# Shaping a minibinder against a Fic family protein

The target is a Fic family protein from Parasutterella, possibly a single domain of it. The site is a largely hydrophobic, mostly helical surface with an acidic edge.

Target sequence: MKKWCYEVNEKRNELLKSGDIYDKYLFTFESHLDLLTIHPWVDGNGRTSRLVMNQLQFELGLIPAKILKEDIAEYIDALIKAREGHDPSVFSSFMMALHIRNLQAEITEFKKSQEVSEDKTIFS

Starting minibinder, 91 residues: MSKKKKKEKEERAKFIYLLEALAILIYLLIKFKKGKNLTEKEIEKEFEKAFDKYFKDLRKKMKGEEEGIKEYKKAKEEVKQLLKKFLKKKK

Modelled complex:
């Protein structure tokens, strides 16, 4: 935990200076996967780990990546595949696509504007 | 350039342009709803103007005129289609 926090804080500061938006999101998704690997009991249902990821995204000036209730099964599958296959890119690629898909859905459902607040994140 | 590295470049450009296009459209939809001064054609024109300016500015920084132009054009068209779907559901 202490090593994870130290390394994440150093990389965040570096990315604030010179990272593009892709590098920033990639870092937040990889850090999320790393956290779940190191401390699975800290995040029994994923909620705390996702809150930490969203806070890091906020600090980097990003739109927080939402994981909706209907996304949970796919999200867990991507975690398992990345971990068992020893390929973090399986997870980060899924999260990139999910974030785009959920933003597209927000535009389509814009008429329900009370529930599409940019300040509200969905943590599952 | 390896196939893996080329695919990573394409995925990177696709993500960046689509995300920026979506962010611009979301901003405009919020602004339009608050002000109620723009028609649907005006929103589309403002989106194209803002996204094209973003792309021109990005190309100057990267000093590469041809990098990701296919992904830029695709992102622009995809978000315009989203805007048309939004406007059609308005009955």
């Amino acid at each position: 935990m202490k090593k994870w926090c130290y390394e994440v804080n150093e990389k965040r500061n570096e990315l604030l200076k010179s990272g593009d938006i892709y590098d920033k999101y990639l870092f937040t998704f990889e850090s999320h996967l790393d956290l779940l690997t190191i401390h699975p009991w800290v995040d029994g249902n994923g909620r705390t780990s996702r809150l930490v990821m969203n806070q890091l995204q906020f600090e980097l000036g990003l739109i927080p990546a939402k994981i909706l209730k209907e996304d949970i099964a796919e999200y867990i599958d991507a975690l398992i595949k990345a971990r068992e296959g020893h390929d973090p890119s399986v997870f980060s690629s899924f999260m990139m696509a999910l974030h785009i898909r959920n933003l597209q859905a927000e535009i389509t459902e814009f008429k329900k504007s009370q529930e599409v607040s940019e300040d509200k994140t969905i943590f599952s | 350039m390896s196939k893996k590295k080329k695919k990573e470049k394409e995925e990177r450009a696709k993500f960046i342009y689509l995300l920026e296009a979506l962010a611009i459209l979301i901003y405009l939809l919020i602004k339009f709803k608050k002000g109620k001064n723009l028609t649907e054609k005006e929103i589309e024109k403002e989106f194209e103007k803002a996204f094209d300016k973003y792309f021109k500015d990005l190309r100057k920084k990267m000093k590469g005129e041809e990098e990701g132009i296919k992904e830029y054009k695709k992102a622009k068209e995809e978000v315009k289609q989203l805007l048309k779907k939004f406007l059609k559901k308005k009955k």

The binder's first helix runs from target D20, Y22 and D23, across I100 and I107, to F110, with support from its third helix and tail. Each candidate mutates the reference, the best binder up to that point, and replaces it only by improving on it. Mutated positions always belong to the binder. All structures and binding effects here are computed estimates that still need experimental testing.

## 1. Positions 16, 22 and 30

With I to L at position 16, L to A at position 22 and I to Q at position 30, computed binding drops sharply. No reliable placement emerges. Binder I16 had rested on target I21 and Y22, and L22 on target I100 and Q104, while I30 only grazed target F110. Shortening L22 plausibly removes useful hydrophobic bulk, but the three effects cannot be separated.

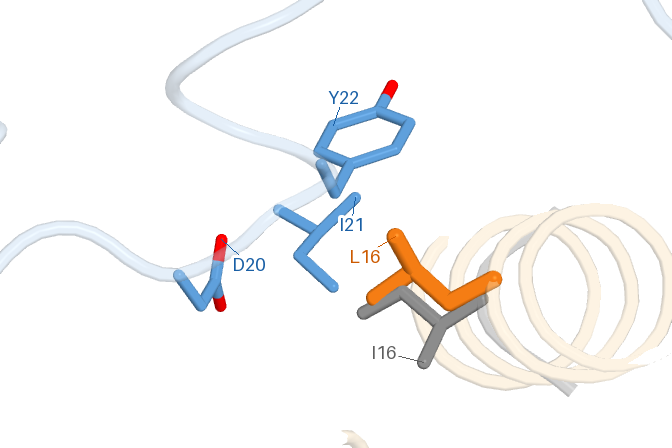
I to L at position 16 near target D20, I21 and Y22, with the old side chain gray, the new one orange and target residues blue. Throughout, dashed lines are the polar contacts of just the one model drawn; the text counts only contacts that most of the models share.

## 2. Position 90

K to M at position 90 is predicted to be deleterious. The lysine, in the tail, lay against target K111. Methionine is similarly long but uncharged, and finds no lasting partner as the binder adopts a different pose.

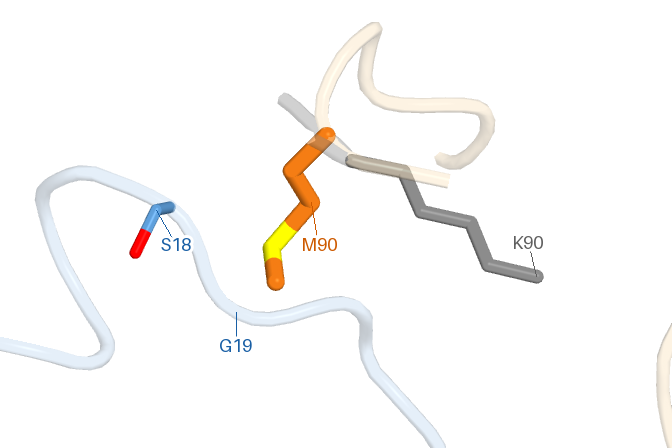
K to M at position 90 near target S18 and G19, with the old binder laid onto the new pose.

## 3. Position 18

L to M at position 18 is predicted to be neutral, so leucine stays. Both side chains meet target I100, suggesting that this hydrophobic contact tolerates some change of shape.

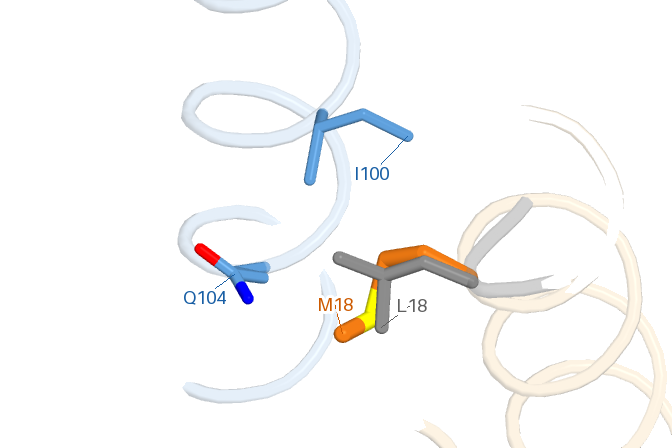
L to M at position 18 beside target I100 and Q104.

## 4. Positions 12, 82 and 89

Combining R to K at position 12, L to I at position 82 and K to L at position 89 makes the modelled interaction much weaker. The binder can no longer be placed with confidence. Its R12 had bridged target D20 and D23 and leaned on Y22, its L82 met target Q104 and I107, and its K89 skimmed target T108. Lysine may span two carboxylates less well than arginine, though no mutation is isolated here.

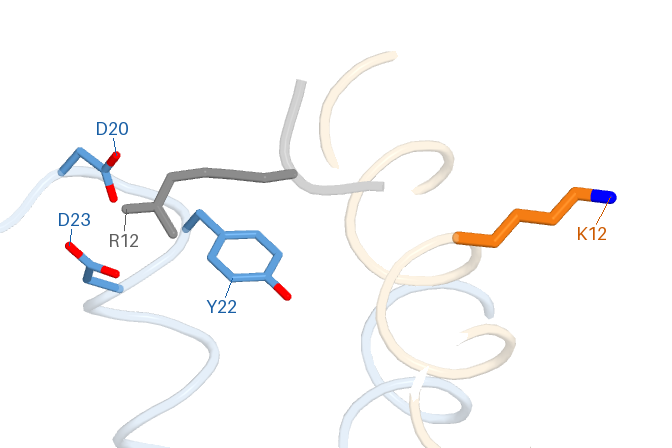
R to K at position 12 near target D20, Y22 and D23, with the variant laid onto the earlier pose.

## 5. Positions 16, 26 and 90

After I to R at position 16, I to M at position 26 and K to L at position 90, predicted binding is far weaker. The original residues touched target I21 and Y22, L103 and I107, and K111, respectively. With both ends and the middle of the interface altered, and no dependable pose to inspect, the cause remains open.

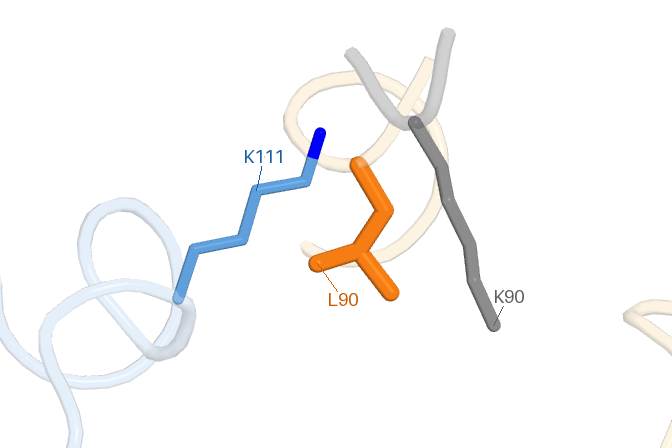
K to L at position 90 near target K111, with the variant laid onto the earlier pose.

## 6. Positions 16, 19 and 90

I to T at position 16, L to E at position 19 and K to L at position 90 together lower computed binding. The binder settles elsewhere: T16 has no stable partner, E19 brushes target F123, and L90 brushes target L15 and L16. Binder L19 had nestled among target I21, Y25 and I100, where burying a carboxylate should be costly, although the other mutations may contribute.

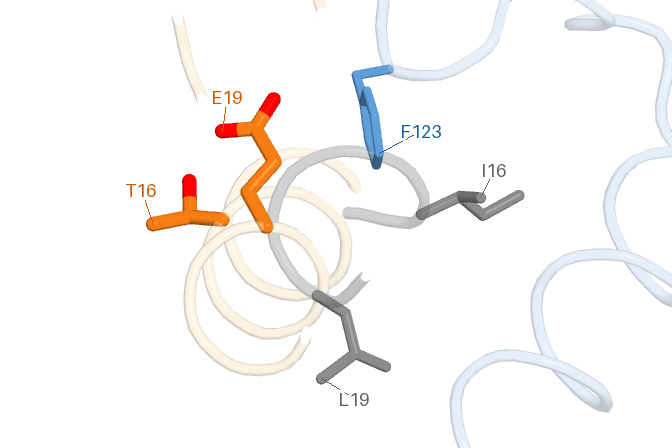
L to E at position 19 and I to T at position 16, with target F123 and the old binder laid onto the new pose.

## 7. Position 25

For L to I at position 25, the modelled interaction gets much weaker. Leucine sat against target I107, and the mutant yields no trustworthy pose. Isoleucine is the same size but branches next to the backbone, which may spoil the fit or strain the helix.

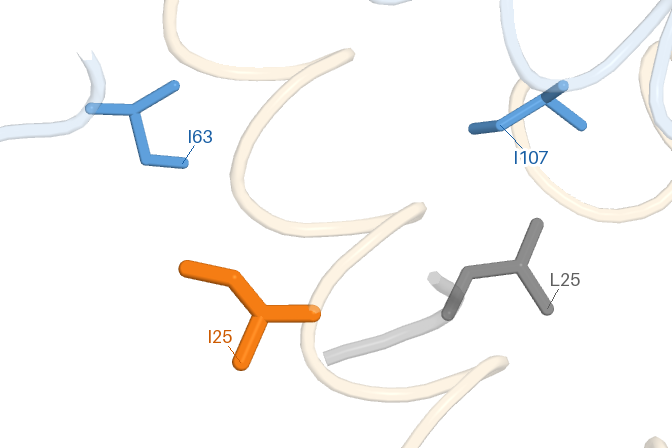
L to I at position 25 near target I63 and I107, with the variant laid onto the earlier pose.

## 8. Position 16

I to K at position 16 is predicted to be beneficial, and this becomes the reference. Hydrophobic contact with target I21 and Y22 gives way to a salt bridge with D20, while binder I26 gains target I63. A positive charge seems to suit this acidic edge, though arginine here did not rescue the mutations accompanying it in candidate 5.

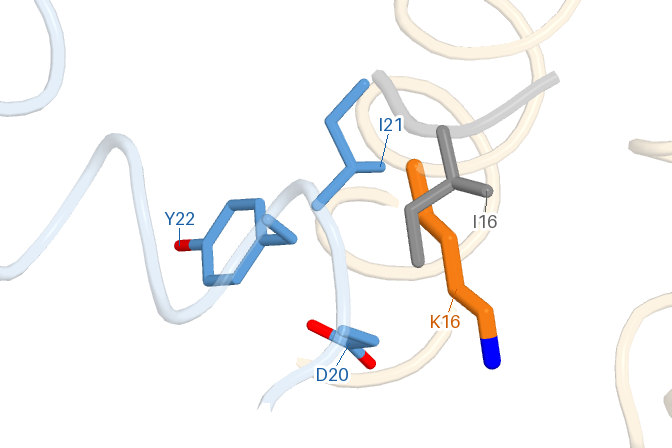
I to K at position 16 beside target D20, I21 and Y22.

## 9. Positions 27, 33 and 89

With Y to R at position 27, K to R at position 33 and K to Q at position 89, computed binding goes up. All three carry forward. Binder R27 hydrogen-bonds to the backbone of target G61, where tyrosine had no steady partner, and R33 keeps target F110 while adding Q114. Binder Q89 trades the reference's salt bridge with target E109 for hydrogen bonds involving the backbone, to target T108 and K111. Binder E40 also pairs with target K111. These polar contacts probably help, but the credit is shared.

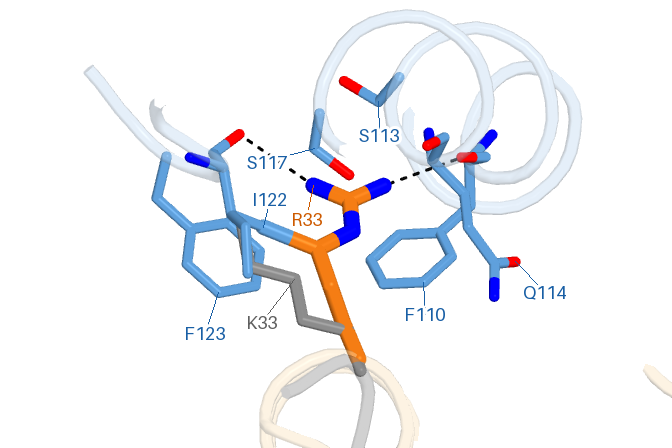
K to R at position 33 near target F110, S113 and Q114.

## 10. Position 90

K to L at position 90 weakens predicted binding. Neither residue holds a steady target contact, so local contacts do not explain the result. Elsewhere, binder E40 and F86 both lose target K111, while E20 gains target I21. As with methionine, removing the tail's charge may act indirectly.

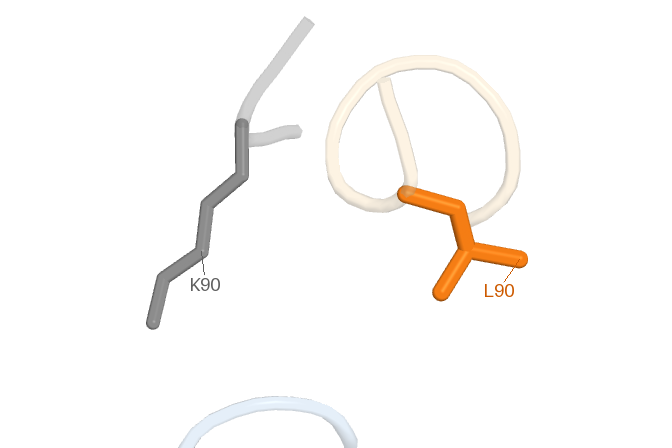
K to L at position 90, with the old binder laid onto the new pose and no target residue close enough to draw.

## 11. Positions 15, 23 and 32

F to I at position 15, A to Q at position 23 and F to V at position 32 strengthen the modelled interaction, giving a new reference. Alanine scarcely reached target I63, whereas glutamine lies against it and hydrogen-bonds to its backbone, a plausible but unisolated source of the gain. Binder I15 keeps target Y22 and I100 but releases M96, and position 32 remains without a steady partner. Binder E20 picks up target I21. The salt bridges from binder K16 and E40 disappear, so neither looks essential.

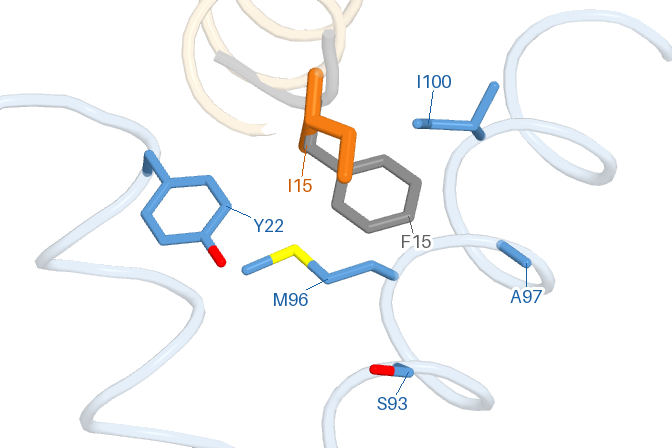
F to I at position 15 near target Y22, M96 and I100.

## 12. Position 20

On changing E to A at position 20, computed binding goes down. Glutamate lay along target I21, probably through its methylene groups, and alanine hardly reaches it. The pose shifts: binder Y54 meets target I21, but binder I15, I30 and R33 lose target I100, F110 and Q114, respectively.

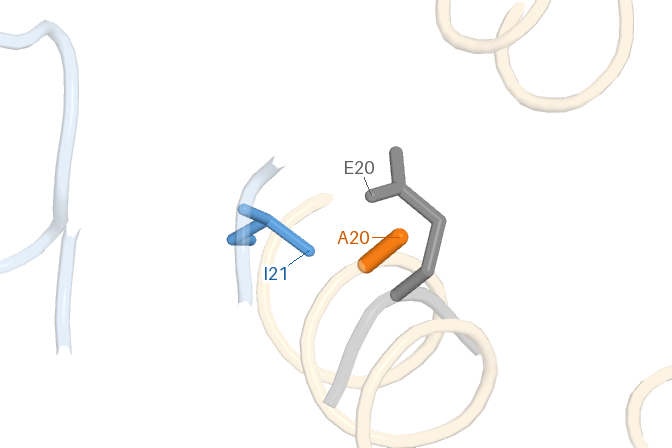
E to A at position 20 beside target I21.

## 13. Positions 20, 26 and 29

E to A at position 20, I to V at position 26 and L to G at position 29 are predicted to be strongly deleterious. Binder V26 retains target I63, L103 and I107 and adds E106, but G29 all but loses target F110. The pose shifts, and binder L82 leaves target Q104. The drop exceeds that for alanine alone, perhaps because glycine both uncovers F110 and loosens the helix.

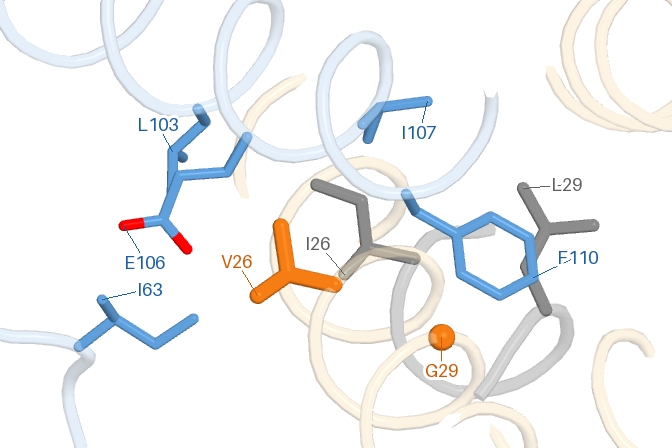
I to V at position 26 and L to G at position 29 near target I63, L103, I107 and F110.

## 14. Positions 22, 26 and 91

With L to G at position 22, I to V at position 26 and K to N at position 91, predicted binding is much weaker. Binder L22 covered target L103 and Q104, while glycine only grazes L103. Binder V26 exchanges target I107 for E106, and N91 loses a marginal contact with target K111. Thinning two central side chains likely leaves the interface underfilled.

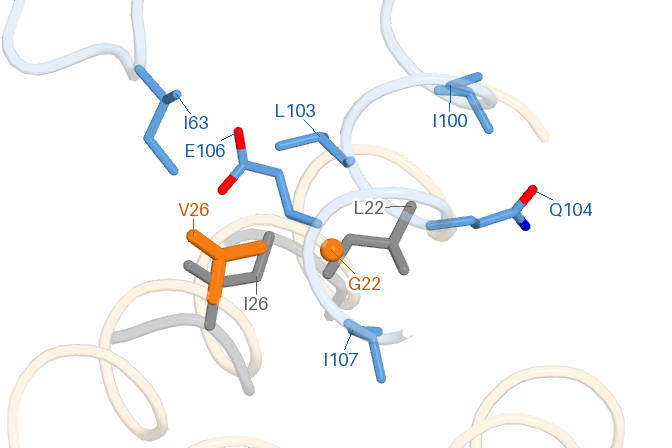
I to V at position 26 and L to G at position 22 near target I63, L103, Q104 and I107.

## 15. Positions 20, 23 and 27

E to F at position 20, Q to I at position 23 and R to L at position 27 send computed binding steeply down. Binder F20 still meets target I21, and I23 touches target I21, Y25 and I63. However, the hydrogen bonds to the target's I63 and G61 backbone vanish, as does binder R12's salt bridge with target D20. Added hydrophobic contact apparently cannot replace these polar links.

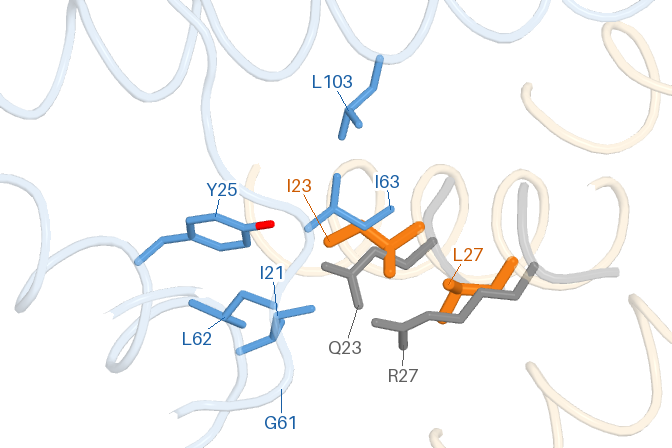
Q to I at position 23 and R to L at position 27 near target I21, Y25, G61 and I63.

## 16. Position 22

L to G at position 22 alone makes the modelled interaction far weaker. Glycine gives up target Q104 and most of L103, while binder I15, I30 and L82 lose target I100, F110 and Q104, respectively. Binder K16 regains its salt bridge with target D20, to no avail. Lost bulk and a more flexible helix could both contribute, and this mutation could suffice to explain candidate 14.

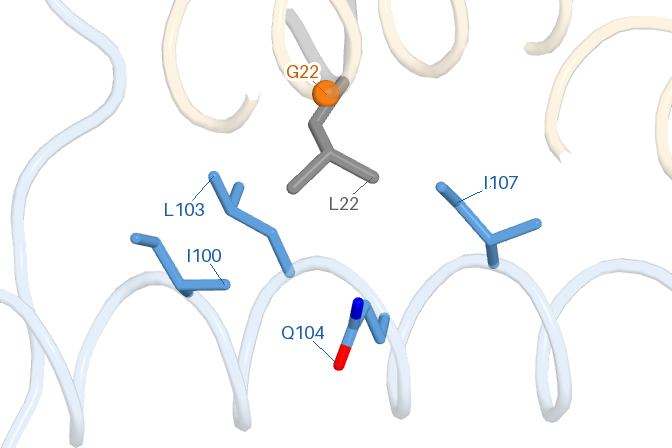
L to G at position 22 near target I100, L103, Q104 and I107.

## What the target wants

Candidate 11 is the best overall, with a confidently modelled interface and far stronger predicted binding than the start. It carries K16, R27, R33, Q89, I15, Q23 and V32.

Final sequence: MSKKKKKEKEERAKIKYLLEALQILIRLLIKVRKGKNLTEKEIEKEFEKAFDKYFKDLRKKMKGEEEGIKEYKKAKEEVKQLLKKFLKQKK

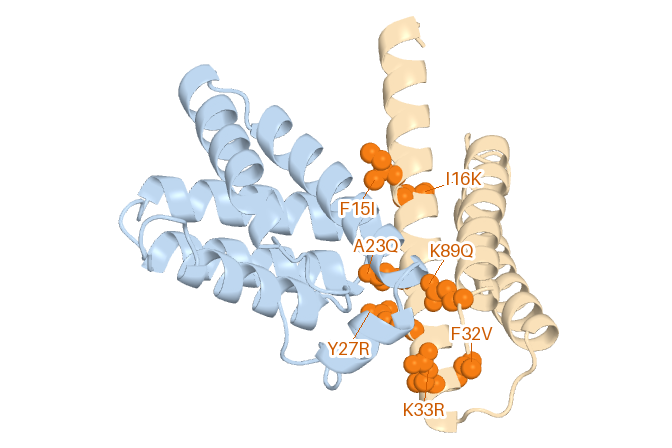
The final complex, target pale blue and binder pale orange, with side chains that differ from the start as orange spheres.

The predictions favor a well-filled hydrophobic stripe: binder I15, L18, L19, L22, L25, I26, L29 and I30, backed by L82 and F86, covering the target from I21 and Y22 through I100, L103 and I107 to F110. Leucines at 22 and 25 have the clearest individual support, while 18 also accepts methionine.

Around that stripe they favor long polar side chains: binder R12 and K16 at the target's acidic edge, E20 along target I21, R33 by target F110 and Q114, and Q23, R27 and Q89 bonding to the target backbone. They disfavor glycine at 22, isoleucine at 25, alanine at 20 and hydrophobic replacements for K90. On evidence from combined mutations only, they also caution against a charge at 19, glycine at 29 and hydrophobic residues at 23 and 27.